Mutations in an antibody Fv against a CheW-like domain-containing protein

The target is a CheW-like domain-containing protein from an Elusimicrobiota bacterium.

Target sequence: MDWLMFGSFCVRFVCKGECFNVNWGEVLMLKQKTAGYVNKVVVLDTSTKWIYIGTLVEEDNSFFVLKEVDAFDVSDTALSKQEYVRMVKKDGVAPNRSKALVLKTIVTGITLVEDILI

Starting Fv, numbered sequentially along each chain: VH: QVQLVQSGAEVKKPGASVKVSCKASGYNFKVEYMNWVRQAPGQGLEWMGWIKPYSGETNYAQKVQGRVTMTADTSTSTAYMDLRSLRSDDTAVYYCARKTRPQPGERRREMDVWGQGTTVTVSS VL: DIVMTQTPLSLSVTPGQPASISCKSSQSLVDDDGDSLLYWYLQKPGQPPQLLIYEASNRASGVPDRFSGSGSGTDFTLKISRVEAEDVGIYYCMQTLQPPYTFGQGTKVEIK

The predicted pose of the binder on its target:
């Protein structure tokens, strides 16, 4: 369960019709489900035609931040998606970008390259 | 630093075969199409086909279908074009040219790097 | 097959003057994303072709800004604002919307 730390704000709870003021400054930073993925090579599947493969550096509420990224259009490559991710597991990424920020809202899945089944 | 270096000129008789090589360096050979384009003396450019180096899948122009075989050796990053049953009208300079795959926010550059060309002369 | 027609086939230009080359396709070159898959190449004497313009209007890396491409659909134009001696050669348009990929006949540009 991941938590985000915010400044103070009022949150309305619909329990007895009363407003409760919660200080989010005391809430621990939410643990991301991807915390163990930092500094590892990931595949980002997206709702677009684009797929991103690179090393996860960090993330915030809006973005995954990747380094040494290869981004490609699965419909316009010399390899199928399956062929490409298996090649990356064997041979590593051949990056075409040193850094990329990818909007989390378009990401439909994240997989460690080390977890790709051959 | 991307380079395509082709094999040397060939002189052939009608009915023979020729195999032209194209050695790639400076990029990931497996992931980008390799095209073959030829140019007869004093004529324009004619696309012959492409190969996907990793899978070996090919697409050949109709004019050379049945006489051409394109292959790739990913361990040496080398593409090959084998043209059989040569005719005098196969006399041309043969080029390899890579297709650059697109990236998000980029447009397709198509055939951005070409080999130096291989002259094939077919004469009796 | 998509037929690519270039005009003129030959062009003699006084140095420093503009040049314009037309390329017309037998069908629309617009892909599913709305981009025109039209490319311009220059083949200098004794050299392989080099990419000048990709997707109708974008200059390739290292191409001087005196070169510009325009057009969409079936009608395309390459312009050279001031022709220089190093611009001599044969200019080709090419489509990649569908195989077989096809070239125009070429336009030979000379200095007079």
């Amino acid at each position: 369960m991941d938590w985000l730390m915010f400044g103070s704000f009022c949150v309305r709870f619909v329990c007895k019709g009363e407003c409760f003021n919660v200080n989010w400054g005391e809430v621990l930073m939410l643990k991301q489900k991807t915390a163990g993925y930092v500094n590892k090579v990931v595949v980002l599947d997206t709702s677009t035609k684009w797929i991103y493969i690179g090393t996860l550096v960090e993330e915030d509420n809006s973005f995954f931040v990747l380094k040494e990224v290869d981004a490609f259009d699965v419909s316009d490559t010399a390899l199928s998606k399956q062929e490409y991710v298996r090649m990356v597991k064997k041979d590593g990424v051949a990056p075409n970008r040193s850094k990329a920020l990818v909007l989390k809202t378009i990401v439909t899945g994240i997989t460690l390259v080390e977890d790709i089944l051959i | 630093q991307v380079q395509l270096v082709q094999s040397g000129a060939e002189v052939k008789k009608p009915g023979a075969s020729v195999k032209v090589s194209c050695k790639a360096s400076g990029y990931n050979f497996k992931v980008e199409y390799m095209n073959w384009v030829r140019q007869a003396p004093g004529q324009g450019l004619e696309w012959m086909g492409w190969i996907k180096p990793y899978s070996g899948e090919t697409n050949y122009a109709q004019k050379v279908q049945g006489r051409v075989t394109m292959t790739a050796d990913t361990s040496t990053s080398t593409a090959y074009m084998d043209l059989r049953s040569l005719r005098s009208d196969d006399t041309a300079v043969y080029y390899c040219a890579r297709k650059t795959r697109p990236q998000p926010g980029e447009r397709r550059r198509e055939m951005d790097v070409w080999g130096q060309g291989t002259t094939v002369t077919v004469s009796s | 097959d998509i037929v690519m027609t270039q005009t003129p086939l030959s062009l003699s230009v006084t140095p420093g003057q503009p040049a314009s080359i037309s390329c017309k396709s037998s069908q629309s070159l617009v892909d599913d994303d709305g981009d025109s898959l039209l490319y311009w190449y220059l083949q200098k004497p004794g050299q392989p072709p080099q990419l000048l313009i990709y997707e109708a209007s974008n200059r390739a890396s290292g191409v001087p800004d005196r070169f510009s491409g325009s057009g969409s659909g079936t009608d395309f134009t390459l312009k050279i604002s001031r022709v220089e001696a190093e611009d001599v050669g044969i200019y080709y348009c090419m489509q990649t919307l569908q195989p077989p990929y096809t070239f125009g006949q070429g336009t030979k540009v000379e200095i007079k």

Every structure and every effect on binding described here is a computational prediction, not a measurement.

Round 1 makes heavy-chain V31M+Y33F in CDR-H1. The starting design has no reliable placement on the target, so the old residues have no contacts to describe. The variant comes out ahead in the prediction and becomes the parent, the design on which further mutations are made. Heavy-chain M31 lies against target L79, Y84 and M87, and heavy-chain F33 rests on target T77 and A78. Methionine plausibly suits that hydrophobic patch, and phenylalanine may avoid burying a hydroxyl, but the two effects cannot be separated.

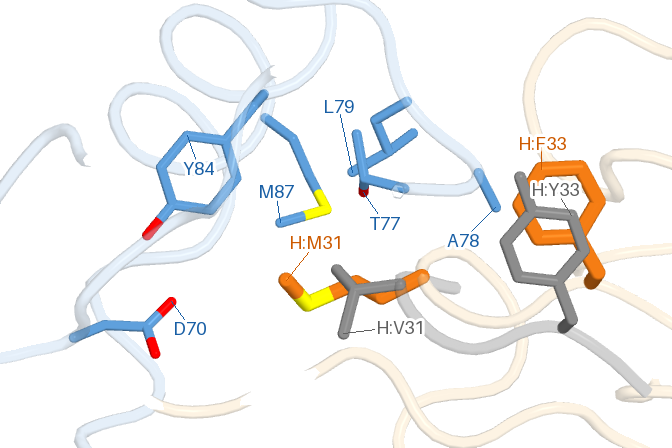
Heavy-chain V31M+Y33F near target T77, A78, L79, Y84 and M87, with old side chains in gray, new ones in orange and target residues in blue. Throughout, dashed lines are the polar contacts of just the one model drawn; the text follows the consensus of the predictions, so the two can differ.

Round 2 tries heavy-chain F33Y+S55A. F33 sits on target T77 and A78, while S55 in CDR-H2 only grazes target E83. This variant is expected to be a much weaker binder, and the parent stays. It has no dependable docked position. The starting design also has tyrosine at heavy-chain 33, which suggests that the hydroxyl is unwelcome, though S55A may contribute.

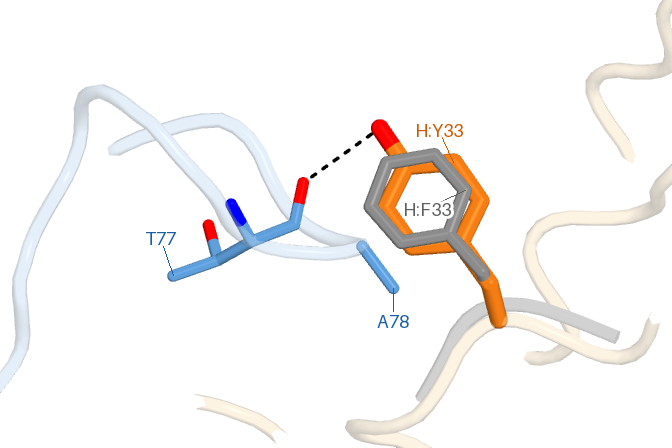
Heavy-chain F33Y beside target T77 and A78.

Round 3 pairs heavy-chain M31V+P102V. M31 touches target L79, Y84 and M87, and P102 in CDR-H3 touches target W50, D73 and D76. The prediction puts the variant about level with the parent, which is kept. Heavy-chain V31 reaches the same patch and adds backbone hydrogen bonds to target T77 and A78. Heavy-chain V102 keeps target W50 and D76, with a backbone hydrogen bond to the latter. Heavy-chain R101 gains contact with target F72 and T77, but hydrogen bonds to target A71 and N96 disappear, so gains and losses may cancel. The tolerance of valine at 31 hints that Y33F matters more in round 1.

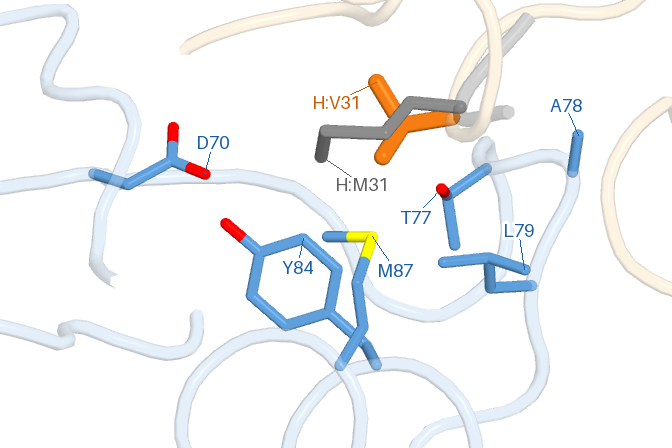
Heavy-chain M31V with target T77, A78, L79, Y84 and M87.

Round 4 introduces heavy-chain P104N+G105A in CDR-H3. P104 nestles against target W50, A71 and R97, with a backbone hydrogen bond to R97, while G105 has no lasting contact. The variant comes out far behind in the prediction and is dropped. No reliable complex forms in the model. Proline restricts the backbone and glycine permits unusual angles, so replacing both may distort the loop as well as remove a nonpolar contact.

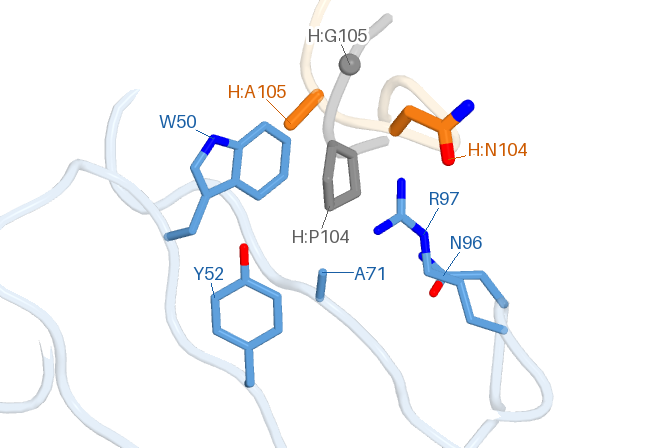
Heavy-chain P104N+G105A, overlaid on the parent's pose, with target W50, Y52, A71 and R97.

Round 5 makes heavy-chain M31L+E32Y. M31 lies on target L79, Y84 and M87, and E32 just brushes target A78. The result is expected to be a much stronger binder and becomes the parent. Heavy-chain L31 keeps target Y84 and M87, and heavy-chain Y32 still only brushes target A78, so the local contacts do not explain the gain. In CDR-H3, the salt bridge to target D76 passes from heavy-chain R108 to R109, heavy-chain R107 approaches the like-charged target K49, and hydrogen bonds to target A71 and N96 are lost. Removing a negative charge may help against a surface bearing target D70, D73 and D76, but neither mutation is tested alone.

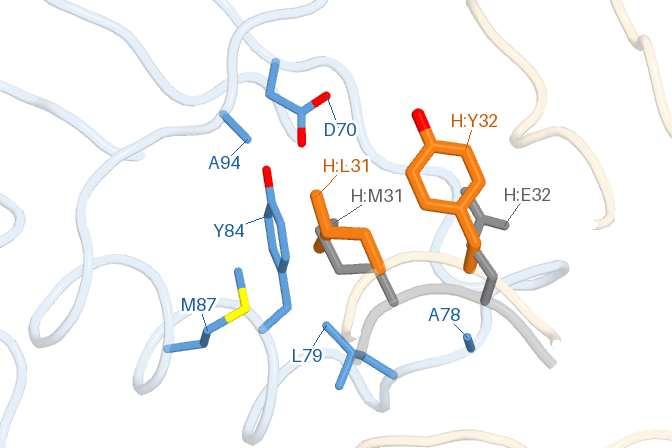
Heavy-chain M31L+E32Y with target A78, L79, Y84 and M87.

Round 6 tries heavy-chain F33W+P104Y. F33 contacts target T77 and A78, and P104 now touches target Y52 as well as W50, A71 and R97. In the prediction the pair comes out far behind, so the parent stands. Heavy-chain W33 adds contact with target D76, while heavy-chain Y104 keeps target W50 and R97 but loses Y52 and A71. Tyrosine may be too large for the recess that proline occupies, although the bulkier tryptophan could also carry a cost.

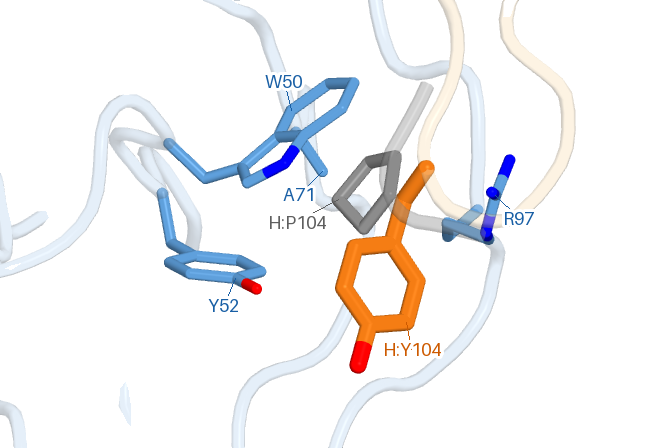
Heavy-chain P104Y with target W50, Y52, A71 and R97.

Round 7 combines heavy-chain L31M+R109K with light-chain D33Y in CDR-L1. Heavy-chain L31 touches target Y84 and M87, heavy-chain R109 forms a salt bridge with target D76, and light-chain D33 forms one with target K49. The variant comes out ahead in the prediction, and all three mutations pass into the parent. Heavy-chain M31 holds the same two residues and adds a backbone-to-backbone hydrogen bond with target A78. Heavy-chain K109 has no persistent contact, and light-chain Y33 lies against target K49. Heavy-chain F33 now reaches target D76, and heavy-chain R101 meets target F72 and hydrogen-bonds to target T77. Heavy-chain P102 leaves target D73, and heavy-chain R107 moves away from target K49. Closer packing and less repulsion may together outweigh the two lost salt bridges.

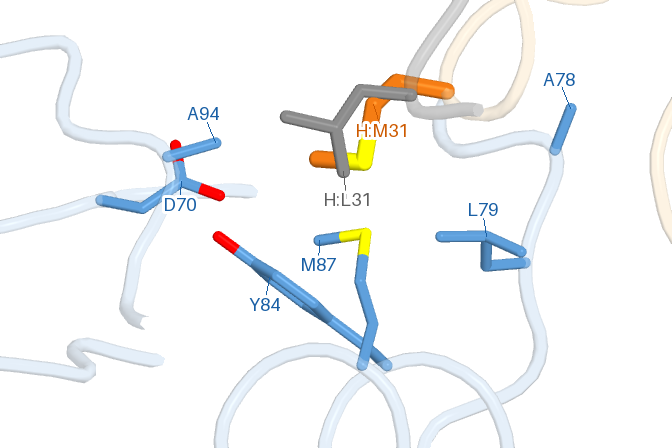
Heavy-chain L31M with target A78, L79, Y84 and M87.

Round 8 makes heavy-chain F33Y+R101K with light-chain Y33A. Heavy-chain F33 covers target D76, T77 and A78, heavy-chain R101 forms a salt bridge with target D70 while touching F72 and T77, and light-chain Y33 meets target K49. A much weaker binder is expected, and the parent is retained. The variant cannot be placed with confidence. Lysine keeps the charge but lacks arginine's flat, hydrogen-bonding guanidinium group, and tyrosine at heavy-chain 33 is again a suspect.

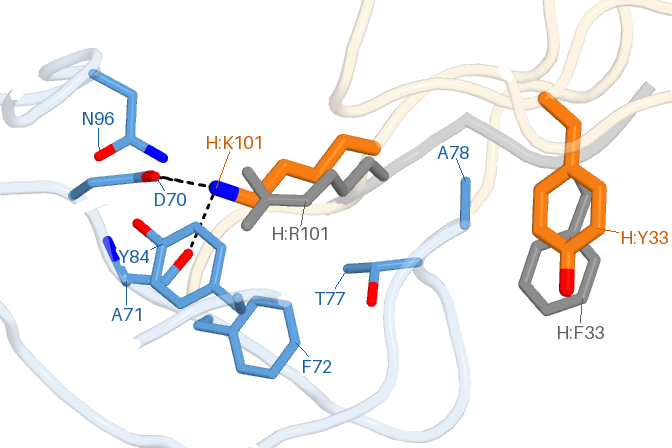
Heavy-chain F33Y+R101K with target D70, F72, T77 and A78.

Round 9 joins heavy-chain P104L with light-chain Y33E. The proline sits among target W50, Y52, A71 and R97, and the tyrosine rests on target K49. This combination comes out far behind in the prediction and is set aside. The leucine keeps the proline's partners and the glutamate forms a salt bridge with target K49, so the direct contacts offer little explanation. Elsewhere, heavy-chain M31 gains target A94, but heavy-chain F33 loses target D76, and heavy-chain R101 and Q103 lose hydrogen bonds to target T77 and N96, respectively. Proline may be holding its neighbors in position.

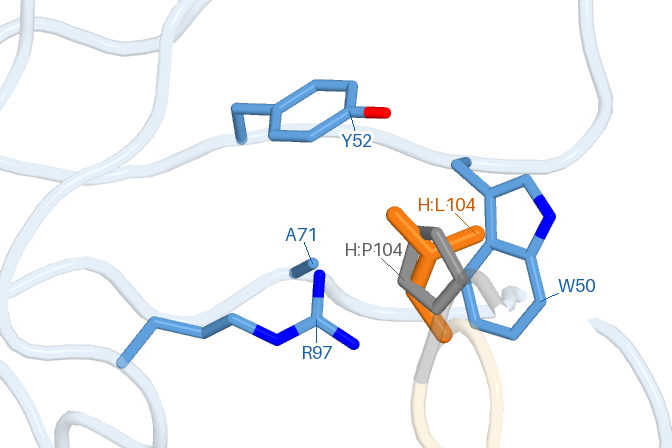
Heavy-chain P104L with target W50, Y52, A71 and R97.

Round 10 tries heavy-chain K52L in CDR-H2 with light-chain Y33K. The old residues touch target A78 and K49, respectively. The variant is expected to be a far weaker binder and is not kept. Its position on the target is uncertain. The new lysine probably repels target K49, and K52L removes a positive charge near an acidic surface, so either could be responsible.

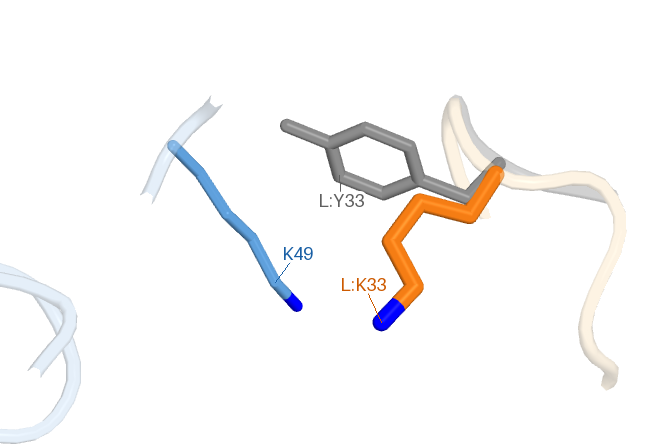
Light-chain Y33K, overlaid on the parent's pose, beside target K49.

Round 11 makes heavy-chain R101K+P104F. R101 engages target D70, F72 and T77, and P104 engages target W50, Y52, A71 and R97. The parent stays, as the variant comes out far behind in the prediction. No trustworthy complex emerges. The result echoes rounds 6 and 8, suggesting that lysine cannot stand in for this arginine, that an aromatic ring cannot replace this proline, or both.

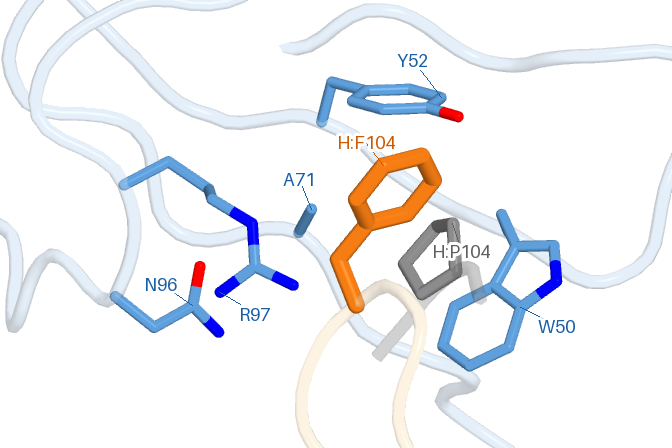
Heavy-chain P104F with target W50, Y52, A71, N96 and R97.

Round 12 introduces heavy-chain M31S+R101I. M31 contacts target A78, Y84 and M87, and R101 contacts target D70, F72 and T77. The expectation is a much weaker binder, and both mutations are discarded. The Fv finds no convincing placement. Serine is probably too small and polar for the hydrophobic patch, and isoleucine can supply neither the salt bridge nor a side-chain hydrogen bond.

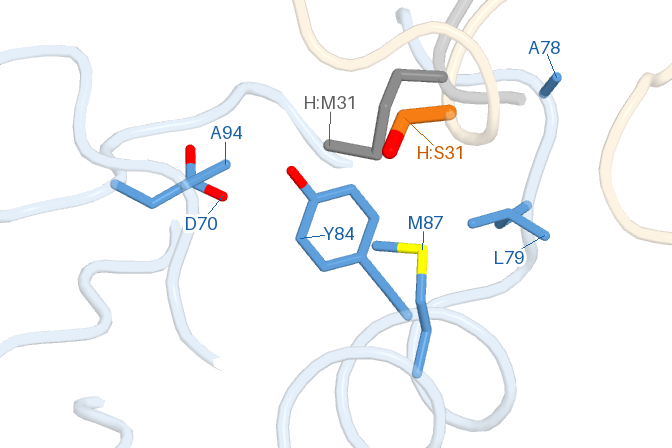
Heavy-chain M31S with target A78, L79, Y84 and M87.

Round 13 tests heavy-chain P102L+Q103D. P102 leans on target D76, and Q103 hydrogen-bonds to target R97 and the backbone of target N96. The variant comes out far behind in the prediction, leaving the parent unchanged. Heavy-chain L102 shifts onto target W50 and D73, while heavy-chain D103 only skims target W50 and N96. Heavy-chain R101 loses its hydrogen bond to target T77, and heavy-chain R108 its packing against target D76. Aspartate is shorter than glutamine and lacks its hydrogen-bond donor. Since round 3 tolerates valine at 102, Q103D seems the likelier cause.

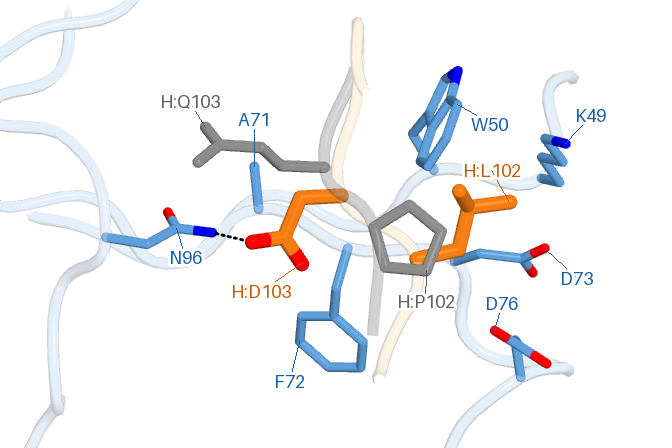
Heavy-chain P102L+Q103D with target W50, D73, D76 and N96.

Round 14 makes heavy-chain S55R+P104L. S55 lies at the edge of contact with target E83, and P104 sits against target W50, Y52, A71 and R97. This variant is expected to be a much weaker binder than the parent, which remains. Arginine could in principle pair with target E83, but there is no reliable complex to show it. P104L is shared with round 9, pointing again toward the loss of proline.

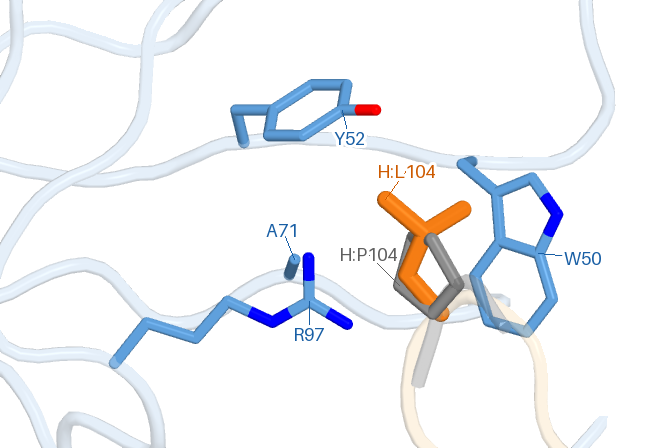
Heavy-chain P104L, overlaid on the parent's pose, with target W50, Y52, A71 and R97.

Round 15 combines heavy-chain M31K+S55Y+R101Q. M31 touches target A78, Y84 and M87, S55 grazes target E83, and R101 holds target D70, F72 and T77. In the prediction the variant comes out far behind, and it is dropped. Its docking is unresolved. Likely costs are a charge placed on the hydrophobic patch and the loss of the charge that pairs with target D70. The part played by S55Y is unknown.

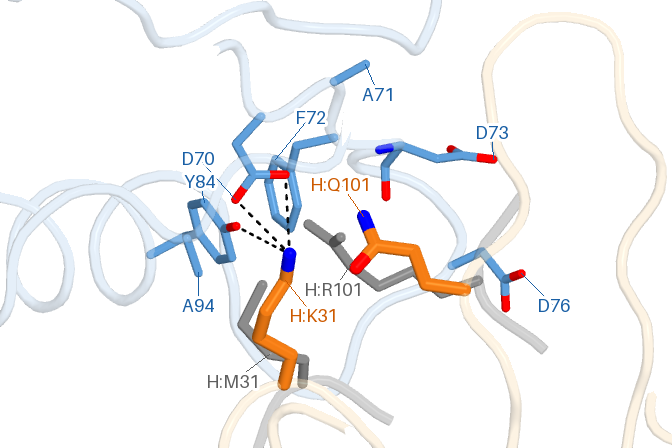
Heavy-chain M31K+R101Q with target D70, F72, D76 and Y84.

The best design overall is the parent from round 7, which is expected to be a much stronger binder than the starting Fv and has a confidently predicted interface. It carries heavy-chain V31M+E32Y+Y33F+R109K and light-chain D33Y.

Final Fv: VH: QVQLVQSGAEVKKPGASVKVSCKASGYNFKMYFMNWVRQAPGQGLEWMGWIKPYSGETNYAQKVQGRVTMTADTSTSTAYMDLRSLRSDDTAVYYCARKTRPQPGERRKEMDVWGQGTTVTVSS VL: DIVMTQTPLSLSVTPGQPASISCKSSQSLVDDYGDSLLYWYLQKPGQPPQLLIYEASNRASGVPDRFSGSGSGTDFTLKISRVEAEDVGIYYCMQTLQPPYTFGQGTKVEIK

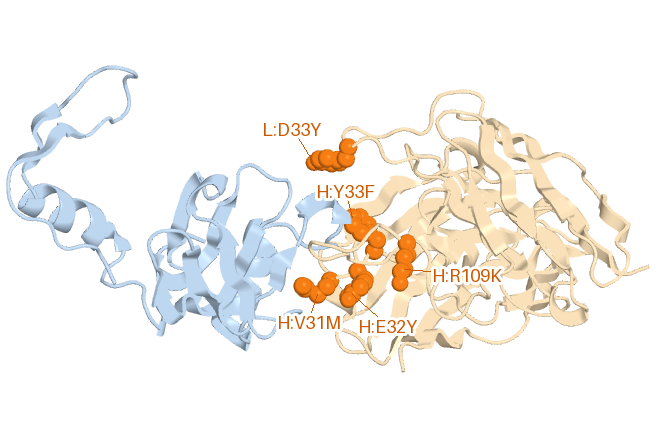
The whole final complex, with the target in pale blue, the Fv in pale orange and side chains that differ from the start as orange spheres.

Against this target, the predictions favor nonpolar contacts from CDR-H1. Heavy-chain 31 takes methionine, leucine or valine against target Y84 and M87, and heavy-chain 33 does best as phenylalanine over target D76, T77 and A78. In CDR-H2, heavy-chain K52 rests on target A78 and heavy-chain Y54 on target L79 and E83. Tyrosines in place of acidic residues at heavy-chain 32 and light-chain 33 accompany gains, though neither is isolated.

In CDR-H3, the predictions favor positive charge facing the target's aspartates: heavy-chain R101 with target D70, heavy-chain K99 with target D76, and heavy-chain R108 with target D73 and D76. They also favor heavy-chain Q103 for hydrogen bonds to target N96 and R97, and the compact, rigid heavy-chain P104 against target W50 and Y52. With the caveat that every round changes several residues, they argue against replacing heavy-chain R101, Q103 or P104, against polar or charged residues at heavy-chain 31, against tyrosine or tryptophan at heavy-chain 33, and against lysine at light-chain 33, beside target K49.